Engineer: The target is a YCII-related domain-containing protein from Streptomyces: MRLVYVAMTCKAAKPVTDPEVVNSALRWADHEHGALEHARIHMSRTGACAVLFINSRAPADAQDYCRKLVIQALDGEPALAGWSLSECTPLPSL

The starting antibody Fv, numbered sequentially along each chain, is: VH: EVQLVQSGGDLVQPGGSLRLSCAVSGFTVSEYLMTWVRQAPGRGLEWVSLITSKGSTAYADSVKGRFTISRDNSKNTLYLQMNSLRVEDTAVYYCARDSDSSSSGEIKYYWGQGTLVTVSS VL: DIQMTQSPSALSASVGDRVTITCQASQDIRGFLNWYQQKPGKAPKLLIYDADRLDTGVPSRFSGGGSGTDFTFTISSLQPEDIATYYCHQDFGASWTFGQGTKVELK

Analyst: All structures and outcomes here are computed predictions, so real binding may differ.

Engineer: The first candidate changes light phenylalanine 92 to leucine and light glycine 93 to threonine. The phenylalanine touches target Tyr5, Val51 and Leu91, and the glycine's backbone hydrogen-bonds to target Arg40. Does this improve binding, or is it a liability?

Analyst: Neither; it's predicted to be neutral, so the baseline stays. The backbone bond survives, while leucine reaches only target Leu91, suggesting the ring's other contacts are dispensable.

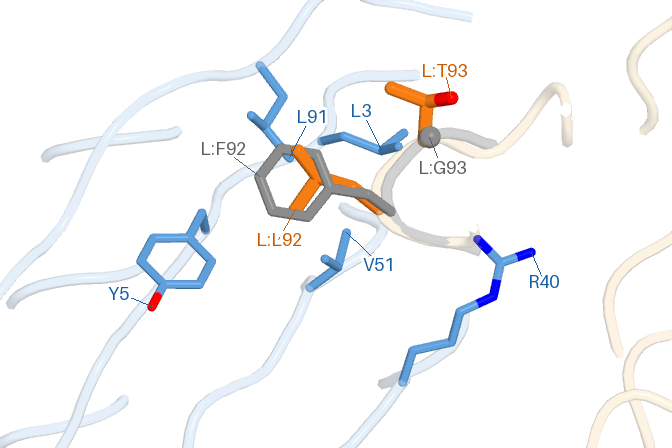
Light phenylalanine 92 to leucine and glycine 93 to threonine near target Tyr5, Arg40 and Leu91, with old side chains gray, new ones orange and target residues blue. Only one of the repeated predictions is pictured each time, with dashes for its possible hydrogen bonds; only those that persist from model to model count as bonds in the text.

Engineer: Next come heavy aspartate 98 to tryptophan, heavy aspartate 100 to leucine and light arginine 30 to leucine. The originals form salt bridges with target Arg40, Arg27 and Glu87, respectively. Gain, loss or neutral?

Analyst: A large predicted loss. The leucines still touch the target, but tryptophan finds no steady partner. Removing three charge pairs probably outweighs new bridges from light Asp50 and Asp91 to target Arg40.

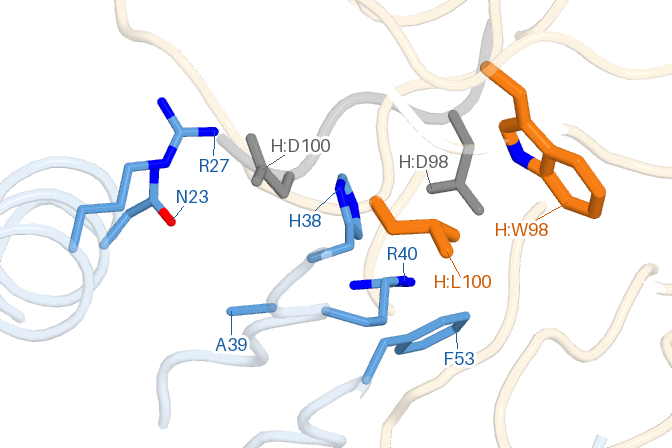
Heavy aspartate 98 to tryptophan and aspartate 100 to leucine near target Arg27, His38 and Arg40.

Engineer: Heavy Ser101 touches target Pro19, and light Ala94 touches target Leu3, Phe53 and Leu94. Should I expect heavy serine 101 to tyrosine with light alanine 94 to leucine to boost binding?

Analyst: Yes, a boost is predicted, and this becomes the baseline. Tyrosine lies against the target helix at Pro19, Glu20 and Asn23, hydrogen-bonding to Glu20. Leucine keeps target Leu3 and Phe53, and heavy Asp100 gains a backbone bond to target Ile41. Either larger side chain could improve the fit.

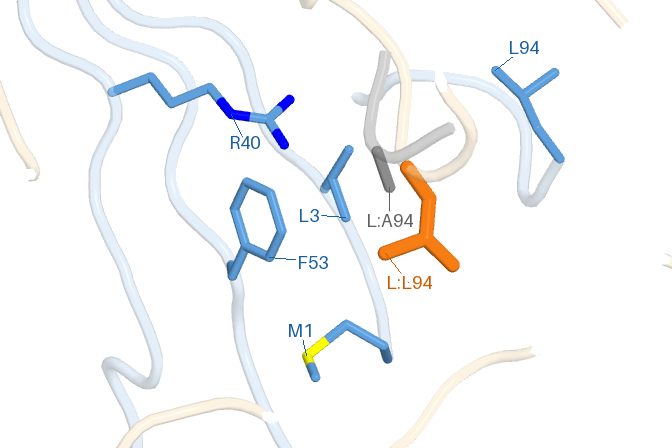
Light alanine 94 to leucine near target Leu3, Phe53 and Leu94.

Engineer: Take heavy tyrosine 109 to histidine, light phenylalanine 32 to leucine and light glycine 93 to aspartate. The tyrosine grazes target Arg40, which the glycine bonds to. The phenylalanine nestles among target Tyr5, Arg40, His42, Cys49, Ala50 and Val51. Is binding tightened or loosened?

Analyst: Greatly loosened, by the predictions. Leucine retains only target His42, histidine has no steady contact, and aspartate keeps the backbone bond. Losing the ring's broad fit against the target's strands is a plausible cause.

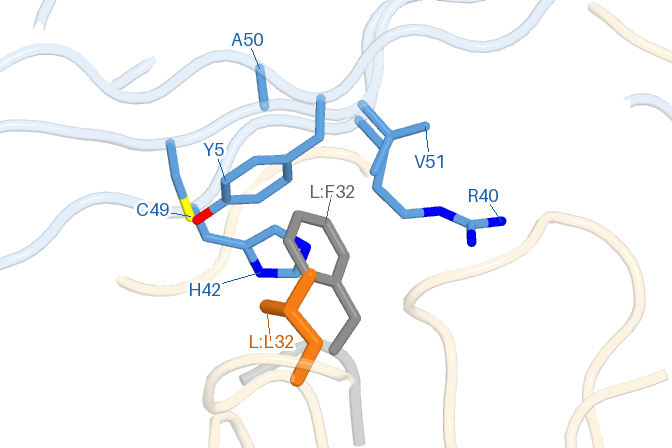
Light phenylalanine 32 to leucine near target Tyr5, His42 and Val51.

Engineer: What about heavy leucine 33 to valine, threonine 52 to valine and aspartate 98 to proline? On the target, the leucine touches His38 and Phe53, the threonine bonds to Glu37, and the aspartate holds His38 and Arg40. Improvement or liability?

Analyst: A serious predicted liability. Both valines stay in contact, but the hydrogen bond to target Glu37 goes and proline disengages. Heavy Lys54 and Asp100 also lose salt bridges, perhaps because the loops shift.

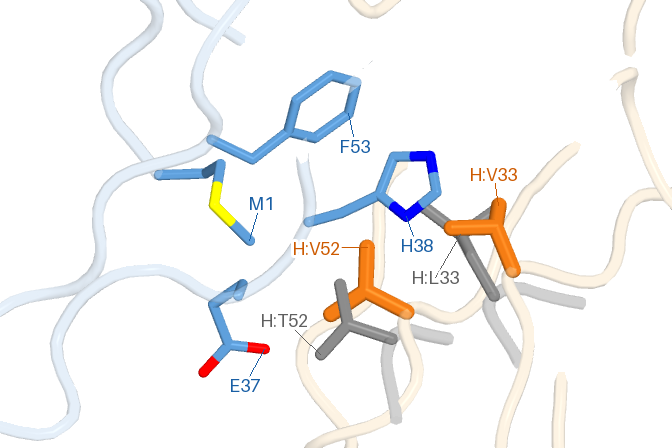
Heavy leucine 33 to valine and threonine 52 to valine near target Glu37, His38 and Phe53.

Engineer: Heavy Ser103 meets target Pro19, and light Phe92 meets target Tyr5, Val51 and Leu91. Label heavy serine 103 to isoleucine with light phenylalanine 92 to tryptophan as gain, loss or neutral.

Analyst: Neutral, as modelled, so neither is kept. Both retain the same partners, and the extra bulk apparently adds little.

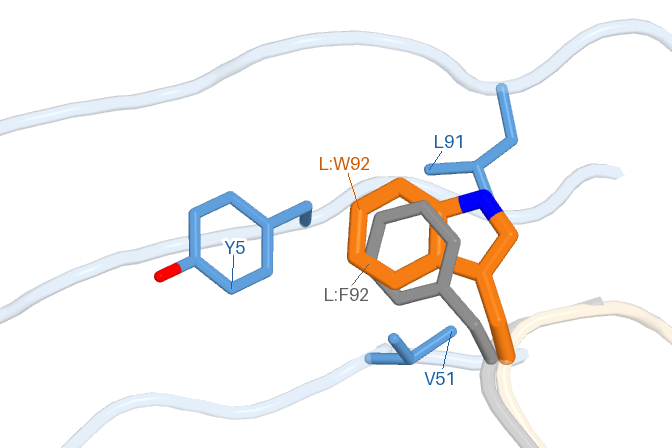
Light phenylalanine 92 to tryptophan near target Tyr5, Val51 and Leu91.

Engineer: Light phenylalanine 92 to isoleucine alters that same patch, and heavy aspartate 98 to asparagine alters a partner of target His38 and Arg40. Should I expect a boost from the pair?

Analyst: No, expect a decline. Isoleucine reaches only target Leu91, and uncharged asparagine loses the salt bridge. Since leucine at light 92 sheds the same contacts harmlessly, the missing charge is the likelier cause.

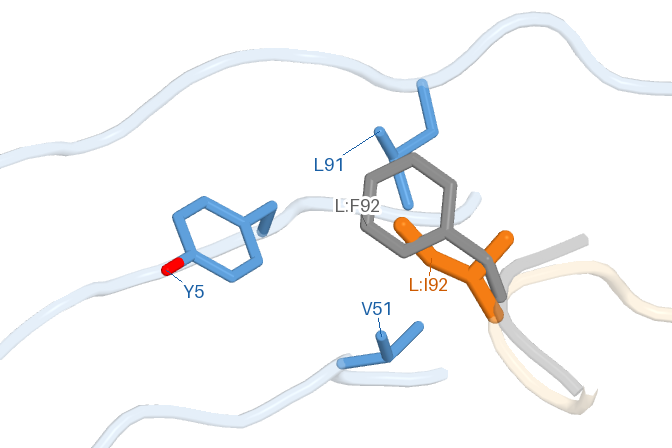
Light phenylalanine 92 to isoleucine near target Tyr5, Val51 and Leu91.

Engineer: Consider heavy glycine 105 to lysine, light glycine 93 to serine and light serine 95 to proline. The first has no steady contact, the second bonds to target Arg40, and the third brushes target Leu94. Tightened or loosened?

Analyst: Tightened, by the predictions, and all three join the baseline. Proline rests on target Leu94, lysine has no steady partner, and light Ser93 loses the backbone bond. Proline may stiffen the loop, but the contacts don't clearly explain the gain.

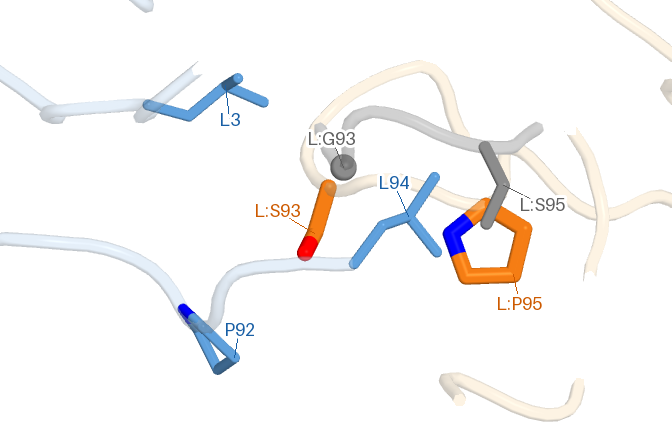
Light glycine 93 to serine and serine 95 to proline near target Leu3, Pro92 and Leu94.

Engineer: Heavy tyrosine 101 to phenylalanine alters the residue bonding to target Glu20, and light phenylalanine 32 to arginine alters the ring beside target Arg40 and His42. Is the pair an improvement or a liability?

Analyst: A major liability, as modelled. The bond to target Glu20 goes with the hydroxyl. Arginine hydrogen-bonds to target His42 and the Arg40 backbone, but its charge probably suits neither nearby Arg40 nor this partly hydrophobic patch.

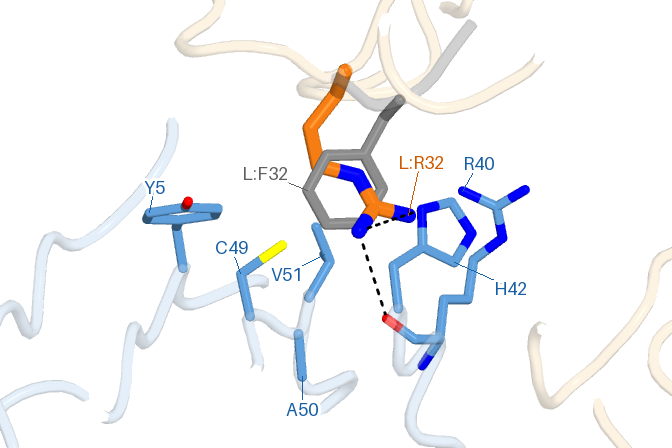
Light phenylalanine 32 to arginine near target Arg40, His42 and Val51.

Engineer: How would you label light phenylalanine 32 to histidine with light proline 95 to methionine? The ring covers the target patch around Tyr5 and His42, and the proline touches target Leu94.

Analyst: A large predicted loss. Methionine keeps its contact, but histidine only skims target Tyr5, His42 and Cys49. A smaller, more polar ring seems a poor substitute.

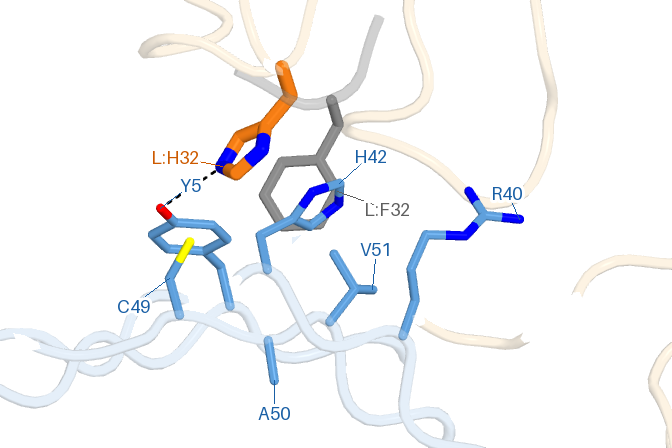
Light phenylalanine 32 to histidine near target Tyr5, His42 and Cys49.

Engineer: Light Asp91 now forms a salt bridge with target Arg40, and light Leu94 touches target Leu3 and Leu94. Should light aspartate 91 to tyrosine with light leucine 94 to tyrosine boost binding?

Analyst: No, expect a decline. The tyrosines add hydrogen bonds to target His42 and Arg40, respectively, but that salt bridge disappears, as does the one between heavy Lys54 and target Asp30. Charge pairing may matter more than added contact.

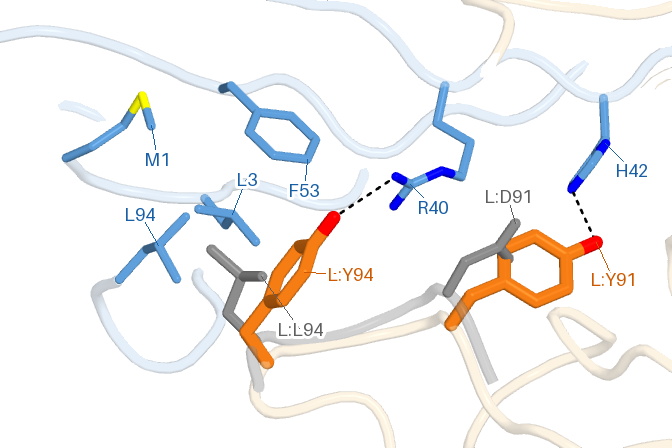
Light aspartate 91 to tyrosine and leucine 94 to tyrosine near target Arg40, His42 and Phe53.

Engineer: Now heavy tyrosine 59 to isoleucine and heavy aspartate 100 to leucine. The tyrosine grazes target Leu94, while the aspartate pairs with target Arg27 and bonds to Asn23, His38 and the Ile41 backbone. Tightened or loosened?

Analyst: Loosened, going by the model. Both replacements make only glancing contact. Leucine cannot sustain the aspartate's polar network, which likely explains the drop.

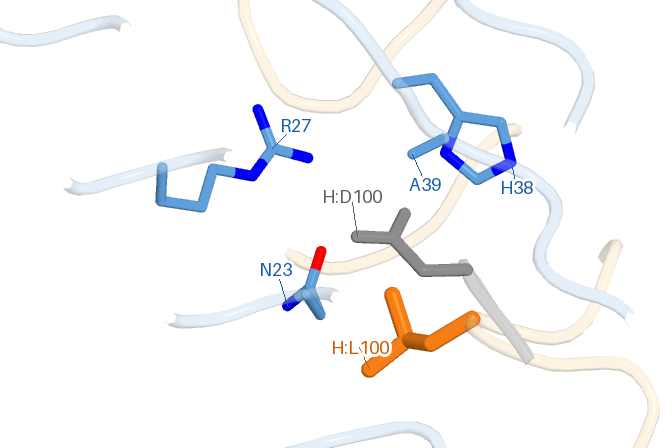
Heavy aspartate 100 to leucine near target Asn23, Arg27 and His38.

Engineer: Heavy Tyr101 lies along the target helix, and heavy Ser102 brushes target Pro19. Does heavy tyrosine 101 to serine with serine 102 to glycine help or hurt?

Analyst: Neither; it's predicted to be neutral, and the baseline stands. Both replacements merely skim the helix, so the tyrosine's contacts appear less important than they look.

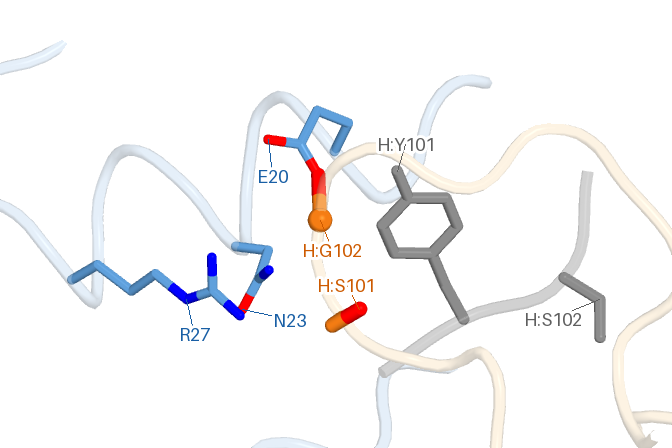
Heavy tyrosine 101 to serine and serine 102 to glycine near target Glu20, Asn23 and Arg27, with the old binder overlaid on the new pose.

Engineer: Heavy Ser56 hydrogen-bonds to target Glu37, and heavy Tyr59 grazes target Leu94. Is heavy serine 56 to asparagine with tyrosine 59 to isoleucine a gain, a loss or neutral?

Analyst: Neutral in the predictions, so neither is adopted. Asparagine preserves the bond, and isoleucine stays peripheral. Its tolerance here points to replacing heavy Asp100 as the cause of the earlier decline.

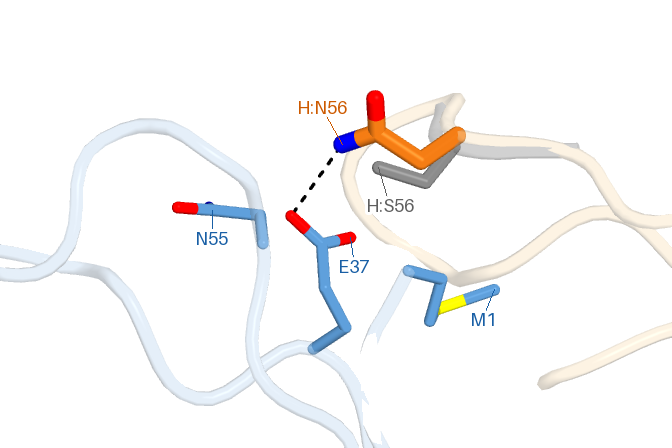
Heavy serine 56 to asparagine near target Met1, Glu37 and Asn55.

Engineer: Take heavy tyrosine 59 to phenylalanine, light proline 95 to arginine and light phenylalanine 32 to proline. The first two border target Leu94, and the third covers the patch around target His42. Should I expect a boost?

Analyst: No, expect a steep decline. Light Pro32 retains only target His42, and the other two make little or no contact. Uncovering that patch is again the likely problem, though no candidate changes light Phe32 alone.

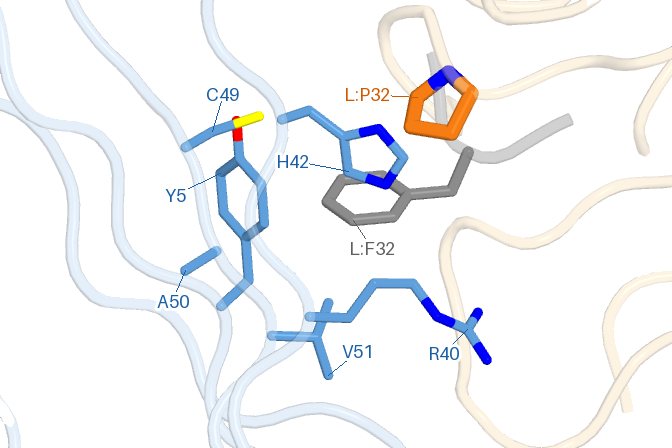
Light phenylalanine 32 to proline near target Tyr5, His42 and Val51.

Engineer: Which design comes out best?

Analyst: The predicted best carries heavy Tyr101 and Lys105 with light Ser93, Leu94 and Pro95: VH: EVQLVQSGGDLVQPGGSLRLSCAVSGFTVSEYLMTWVRQAPGRGLEWVSLITSKGSTAYADSVKGRFTISRDNSKNTLYLQMNSLRVEDTAVYYCARDSDYSSSKEIKYYWGQGTLVTVSS VL: DIQMTQSPSALSASVGDRVTITCQASQDIRGFLNWYQQKPGKAPKLLIYDADRLDTGVPSRFSGGGSGTDFTFTISSLQPEDIATYYCHQDFSLPWTFGQGTKVELK

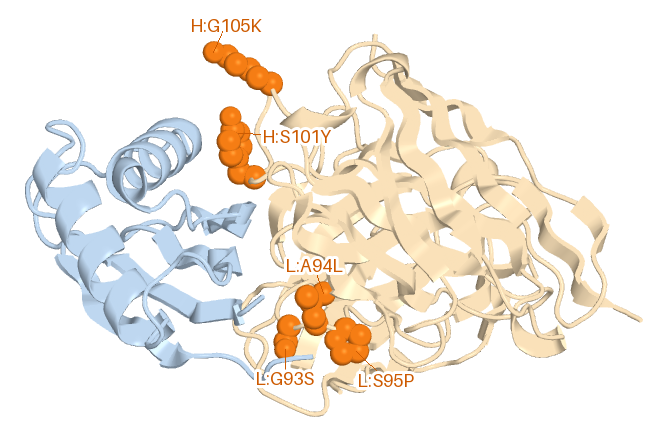
The final complex, with the target pale blue, the binder pale orange and side chains that differ from the start as orange spheres.

Engineer: What does this target want from a binder?

Analyst: The predictions favor phenylalanine at light 32 against the target's strands, and aspartates facing its arginines: heavy 98 and light 91 for target Arg40, and heavy 100 for target Arg27. They also support keeping heavy Lys54 and light Arg30 opposite target Asp30 and Glu87, hydrogen-bond donors at heavy 52 and 56 for target Glu37, and nonpolar residues at light 94 and 95 near target Leu3 and Leu94. Light 92 and heavy 59, 101 and 103 appear tolerant.

Because the changes come in groups, these individual roles are inferences. The predictions chiefly warn against smaller or charged replacements for light Phe32, and against trading salt bridges for bulk.